Variants of a minibinder against dTDP-fucosamine acetyltransferase

Target, dTDP-fucosamine acetyltransferase from Gammaproteobacteria: MNNYFSQREWDSQFFERKIFALELLTPEIKSNDWPINSLITTKASSTDYLSLNIINEHCFSFVEGELVFKKNIKETSIAFTSFEAHIANHDSIEELNCIVRNLYINSRFREPWFSAQERDSFYQKWVENAVLSKFDDCCLVIKNDDDISGFVTVRIQEEEATIGLIGVALPYQGQGLGKKLLALVESYCIAKKANVIKVATQTSNISAANLYSKNGFAIADISYWFYKQV

Starting minibinder, 82 residues: SSDDEEFRDMVMNAKPSDFAGLSIEELIERAVELAYKYIREGRYKDAEDLLIAFIVRYISRLNRSHFLYLLSVLRQVQKKMQ

The site comprises a target loop running from Glu75 to Phe83, strand residues including His86, Ile87 and Leu140, and a helix bearing Ser187, Tyr188, Ile190, Ala191 and Lys192. The starting binder meets it with Ile52 and Val56 of helix 3, Ile59 and Ser60 of the following loop, and one face of helix 4, from Arg64 to Gln78. All structures and effects described here are computed, with each effect drawn from a comparison of predicted interfaces, and none is measured. Each variant is made from and compared with the incumbent, the best design up to that point.

The predicted effect of Asn13→Ile on binding is essentially null. This helix 1 residue only grazes target Asn89, whether it is polar or hydrophobic. Binder Phe67 picks up a contact with target Ser187 to no evident advantage, and the starting design remains the incumbent.

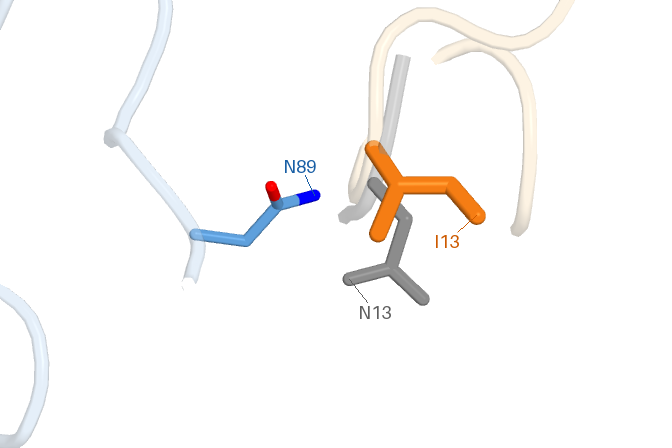
Asn13→Ile beside target Asn89, with the old side chain in gray, the new one in orange and the target in blue. Here and below, any dashes link polar atoms that lie close in one sampled model; a bond that most other predictions lack is treated as absent in the text.

Phe67→Ile appears inconsequential for modelled binding and is not kept. The helix 4 phenylalanine lies against target Ile78, Phe80 and Ile190, whereas the smaller isoleucine reaches only Phe80. Binder Ile59 and Leu71 also lose some packing. A new salt bridge from binder Arg57 to target Glu84 may offset these losses.

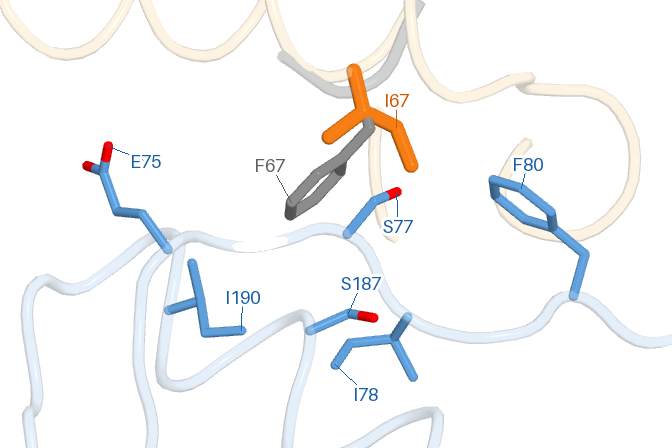
Phe67→Ile among target Ile78, Phe80, Ser187 and Ile190.

Arg64→Val sharply reduces predicted binding and is discarded. In the incumbent, this helix 4 arginine donates a hydrogen bond to the backbone of target Thr76. With valine, the binder cannot be placed reliably on the target. A short, β-branched side chain may lack the reach to lie along the target loop, and it also suits a helix less well.

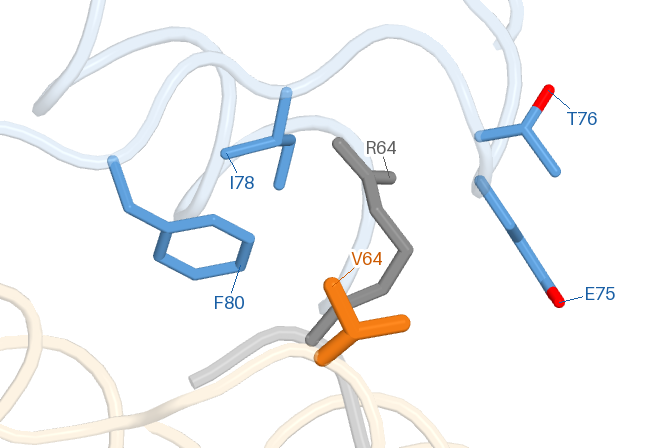
Arg64→Val, laid onto the incumbent's pose, with target Glu75, Thr76, Ile78 and Phe80.

Ile59→Phe + Asn63→Ser counts as a heavy loss for predicted binding. Both positions lie in the binder loop, where Ile59 nestles against target Phe80, Phe83 and Ser187, and Asn63 merely brushes Phe80. The variant has no dependable binding mode and is dropped. An aromatic ring may be too large for the space that isoleucine fills, but the two replacements cannot be judged separately.

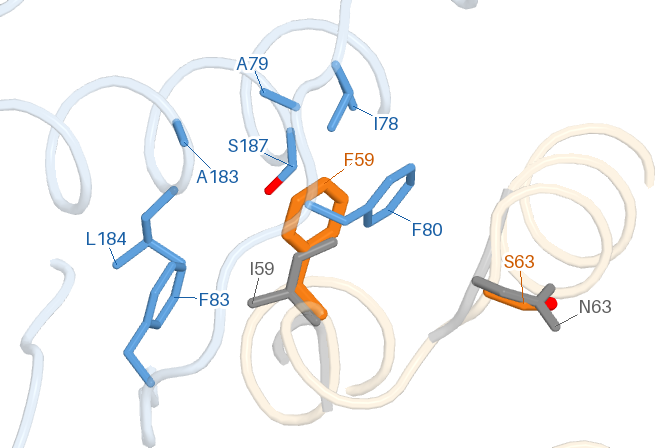
Ile59→Phe + Asn63→Ser, laid onto the incumbent's pose, near target Phe80, Phe83, Leu184 and Ser187.

The computed effect of Ala53→Met is strongly unfavorable, so alanine stays. This helix 3 residue goes from skimming target Ile87 to packing against it, and helix 4 gains contacts too, but binder Val56 loses its hold on target Leu140 and Tyr188. The longer side chain plausibly props helix 3 away from a more valuable hydrophobic contact.

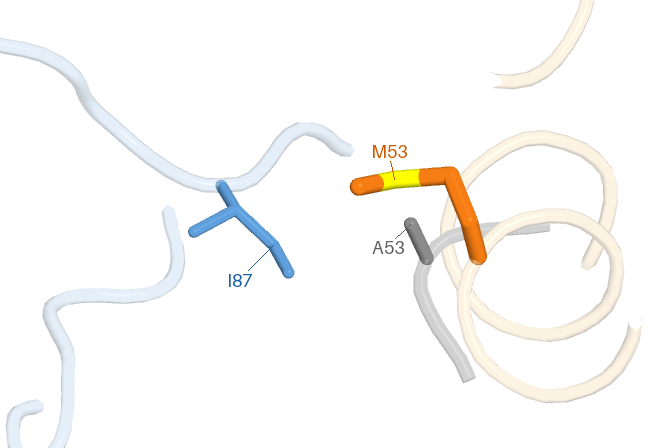
Ala53→Met beside target Ile87.

Ala53→Ser + Arg75→Gln appears highly detrimental to modelled binding and is rejected. Binder Ala53 has little contact to lose, but Arg75 in helix 4 forms a salt bridge with target Glu75, hydrogen-bonds to the backbone of target Ile190 and Ala191, and rests against target Lys193. No trustworthy complex emerges for the variant. Glutamine lacks the charge and reach of arginine, which could explain the result, although a polar serine near target Ile87 may contribute.

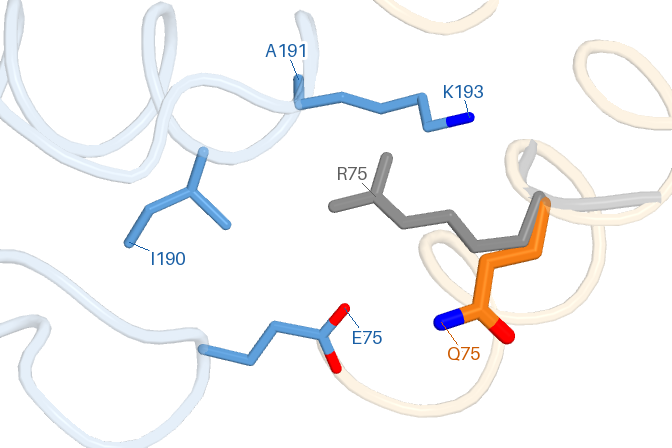
Arg75→Gln, laid onto the incumbent's pose, with target Glu75, Ile190, Ala191 and Lys193.

Arg57→Ile + Asn63→Phe greatly weakens predicted binding and is not carried forward. Arg57 in binder helix 3 lightly touches target Glu84, Ala85 and His86, as Asn63 does target Phe80, and neither new residue holds a steady contact. The binder shifts, and its Val56 comes away from target His86, Ile87 and Leu140. The faint original contacts do not explain so large an effect or show which replacement causes it.

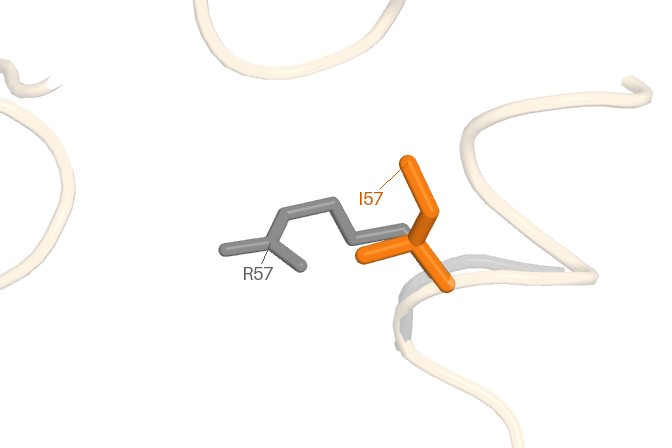
Arg57→Ile, with the incumbent laid onto the variant's pose and no target residue near enough to draw.

Leu62→Met ranks as a gain for predicted binding, and the variant becomes the incumbent. Leucine at this loop position scarcely reaches target Phe80, while methionine packs against it. The longer, flexible thioether side chain probably adapts better to the aromatic ring. Binder Ala14 also comes to rest on target His86.

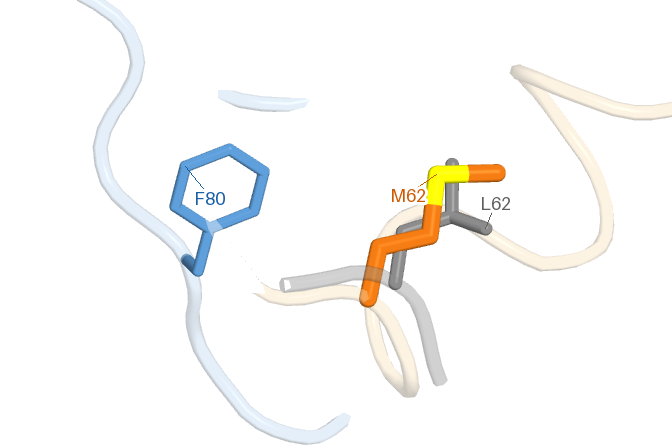
Leu62→Met beside target Phe80.

The predicted effect of Met12→Val + Ile52→Val is favorable, and both replacements join Met62 in the incumbent. Position 12 in helix 1 still only grazes target Ile87, and position 52 in helix 3 still sits against target Tyr188 and Lys192. Elsewhere, binder Glu48 gains a salt bridge with target Lys192 and binder Ile59 reaches target Ile78, while a hydrogen bond from binder Asn13 to target Asn89 is lost. Smaller side chains may let the binder settle more snugly, though neither replacement can be credited alone.

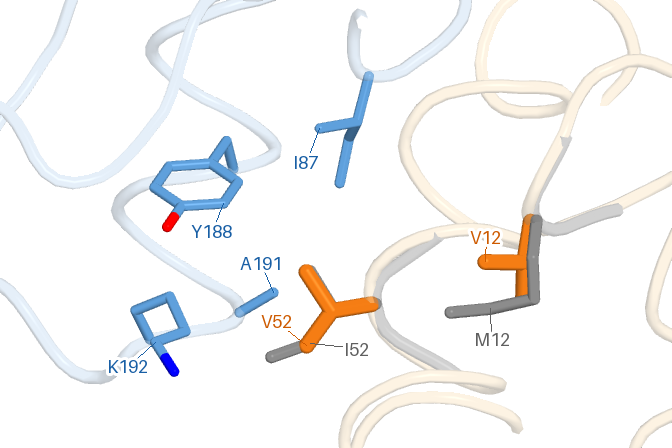
Met12→Val + Ile52→Val with target Ile87, Tyr188, Ala191 and Lys192.

Ser60→Gly appears beneficial to modelled binding and is carried forward. The loop serine lies against target Ser82 and Phe83 and hydrogen-bonds to the backbone of Phe83, whereas glycine pairs with Phe83 backbone to backbone. Binder Arg64 gains a hydrogen bond to the backbone of target Ile78 and binder Phe67 meets target Ser187, although the contacts just acquired by binder Glu48 and Ile59 lapse. Having no side chain, glycine probably eases the approach of the two main chains.

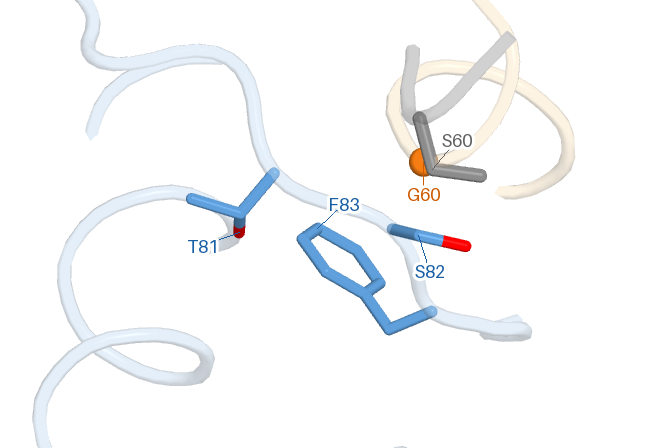
Ser60→Gly alongside target Thr81, Ser82 and Phe83.

Leu68→Phe leaves predicted binding much as it was, and the incumbent stands. Leucine at this helix 4 position hardly meets target Glu75, while phenylalanine lies across target Glu75 and Thr76. Binder Arg64 loses its bond to target Ile78. Covering this polar edge of the site with a ring seems to bring little net reward.

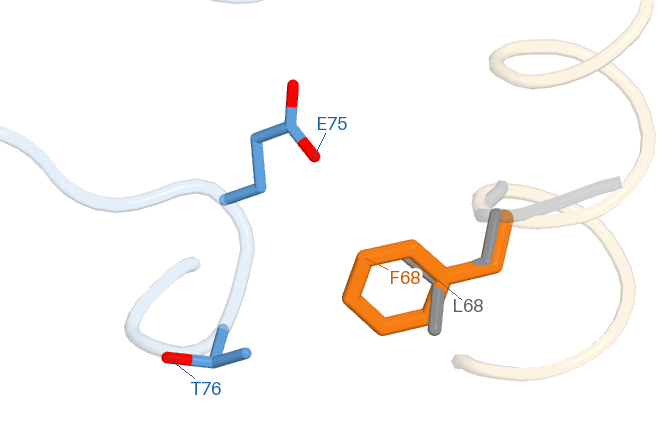
Leu68→Phe beside target Glu75 and Thr76.

Arg57→His + Asn63→Val amounts to a severe loss for predicted binding and is discarded. Binder Arg57 skirts target Ala85 and His86, and binder Asn63 skirts target Phe80, yet the variant finds no reliable placement. The contacts do not account for this. Every variant that replaces Asn63 fares far worse, which suggests that asparagine helps shape the binder loop, but each also carries a second replacement.

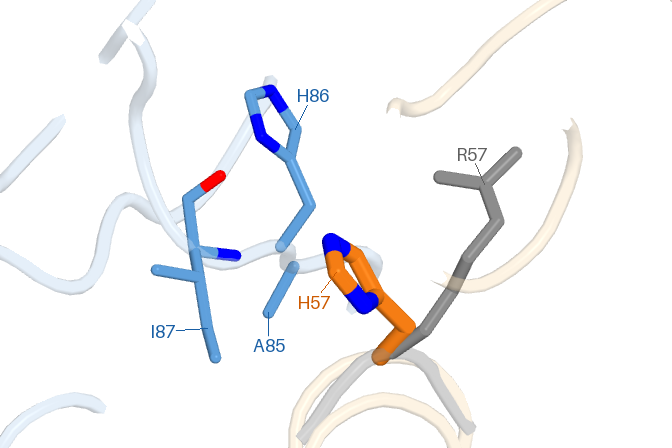
Arg57→His, laid onto the incumbent's pose, with target Ala85, His86 and Ile87.

The computed effect of Leu68→Glu + Gln76→Glu is negligible, and neither replacement is kept. Position 68 gives up its faint contact with target Glu75, and position 76, also in helix 4, has no stable partner before or after. Binder Arg64 gains a hydrogen bond to the backbone of target Glu75, while binder Phe67 leaves target Ser187. Both new carboxylates probably remain in solvent.

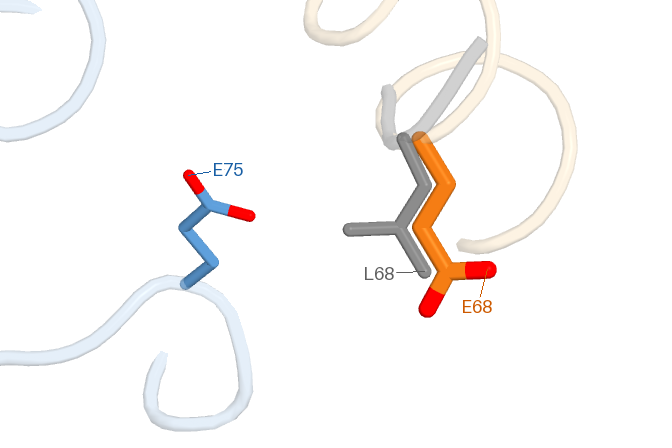
Leu68→Glu near target Glu75.

Leu27→Lys appears immaterial to modelled binding, so leucine is retained. Neither side chain at this helix 2 position engages the target steadily, which probably explains why a charge is tolerated. Binder Arg57 gains a contact with target His86 without noticeable benefit.

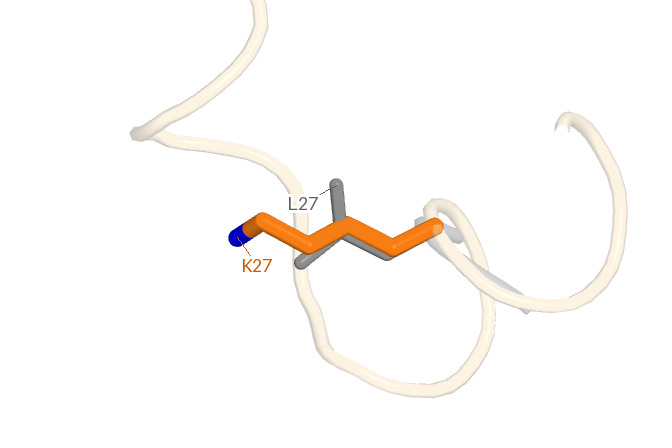
Leu27→Lys, with no target residue near enough to draw.

Gly60→Asp drastically reduces predicted binding and is rejected. The incumbent's glycine makes a main-chain hydrogen bond with target Phe83, whereas the variant yields no credible complex. Aspartate would bring bulk and charge to a place where two backbones meet. The order of glycine, then serine, then aspartate is consistent with there being very little room.

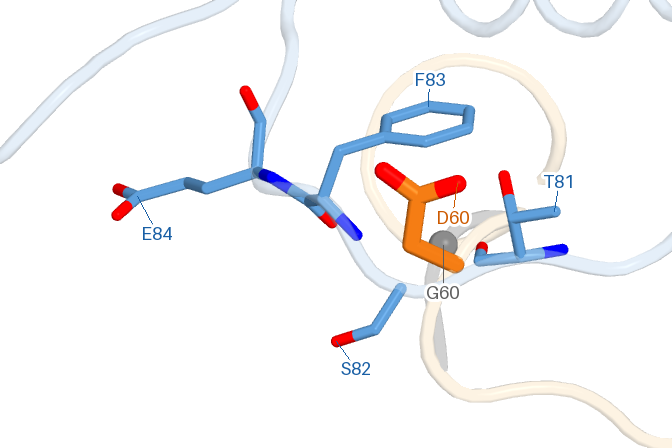
Gly60→Asp, laid onto the incumbent's pose, with target Thr81, Ser82, Phe83 and Glu84.

Leu68→Tyr can be called neutral for predicted binding and is not adopted. Tyrosine turns a glancing contact with target Glu75 into firm packing, and binder Lys15 gains a salt bridge with target Asp91. Meanwhile binder Arg64 loses its bonds to the backbone of target Thr76 and Ile78, and binder Phe67 parts from target Ser187. The gains and losses may cancel, or the value of Arg64 may lie in more than those particular bonds.

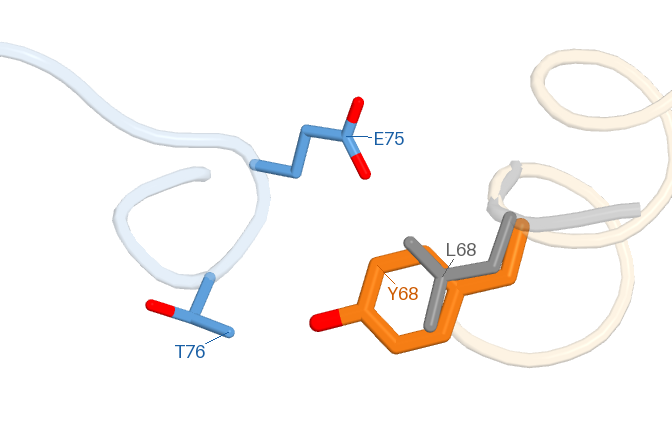
Leu68→Tyr beside target Glu75 and Thr76.

The predicted effect of Ala14→Asn is close to null, and alanine stays. Asparagine at this binder loop position keeps the packing against target His86 and adds a hydrogen bond to it, while binder Phe67 loses contact with target Ser187. A hydrogen bond at the margin of an interface may do little more than replace one with water.

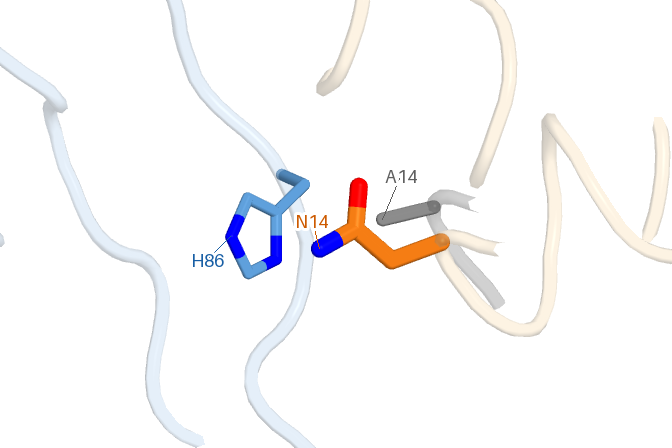
Ala14→Asn beside target His86.

The best design overall carries Met12→Val + Ile52→Val + Ser60→Gly + Leu62→Met and is predicted to bind far better than the starting design. Its sequence is: SSDDEEFRDMVVNAKPSDFAGLSIEELIERAVELAYKYIREGRYKDAEDLLVAFIVRYIGRMNRSHFLYLLSVLRQVQKKMQ

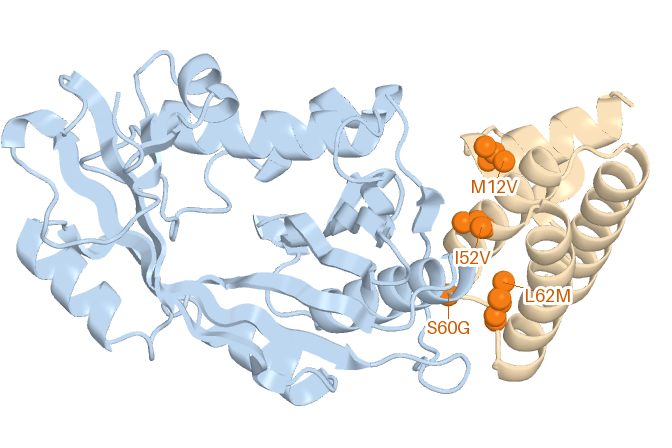
The whole final complex, with the target in pale blue, the binder in pale orange and the side chains that differ from the start as orange spheres.

Against this target, the predictions favor a closely fitted hydrophobic core. Compact aliphatic side chains at binder positions 52, 55, 56 and 59 cover target Phe80, Phe83, Ile87, Leu140, Ser187 and Tyr188. Binder Phe67, Leu71 and Leu74 extend the patch over target Ile78, Ile190 and Ala191, and isoleucine is tolerated at position 67. In the binder loop, glycine is preferred at position 60, where it pairs with the backbone of target Phe83. Methionine is preferred to leucine at position 62, although its packing on target Phe80 is not among the main contacts of the final complex.

Around this core, the predictions favor long polar side chains that reach the target backbone: binder Arg64 at target Thr76 and Ile78, and binder Arg75 and Gln78 at the end of the target helix, with Arg75 also pairing with target Glu75. Of these, only Arg64 is tested on its own. The predictions argue against methionine at binder position 53, aspartate at 60 and valine at 64. They also counsel caution in replacing binder Arg57, Ile59, Asn63 or Arg75, though that evidence comes from paired replacements. The changes tried at binder positions 13, 14, 27, 68 and 76 make little difference to expected binding, even when they add contacts.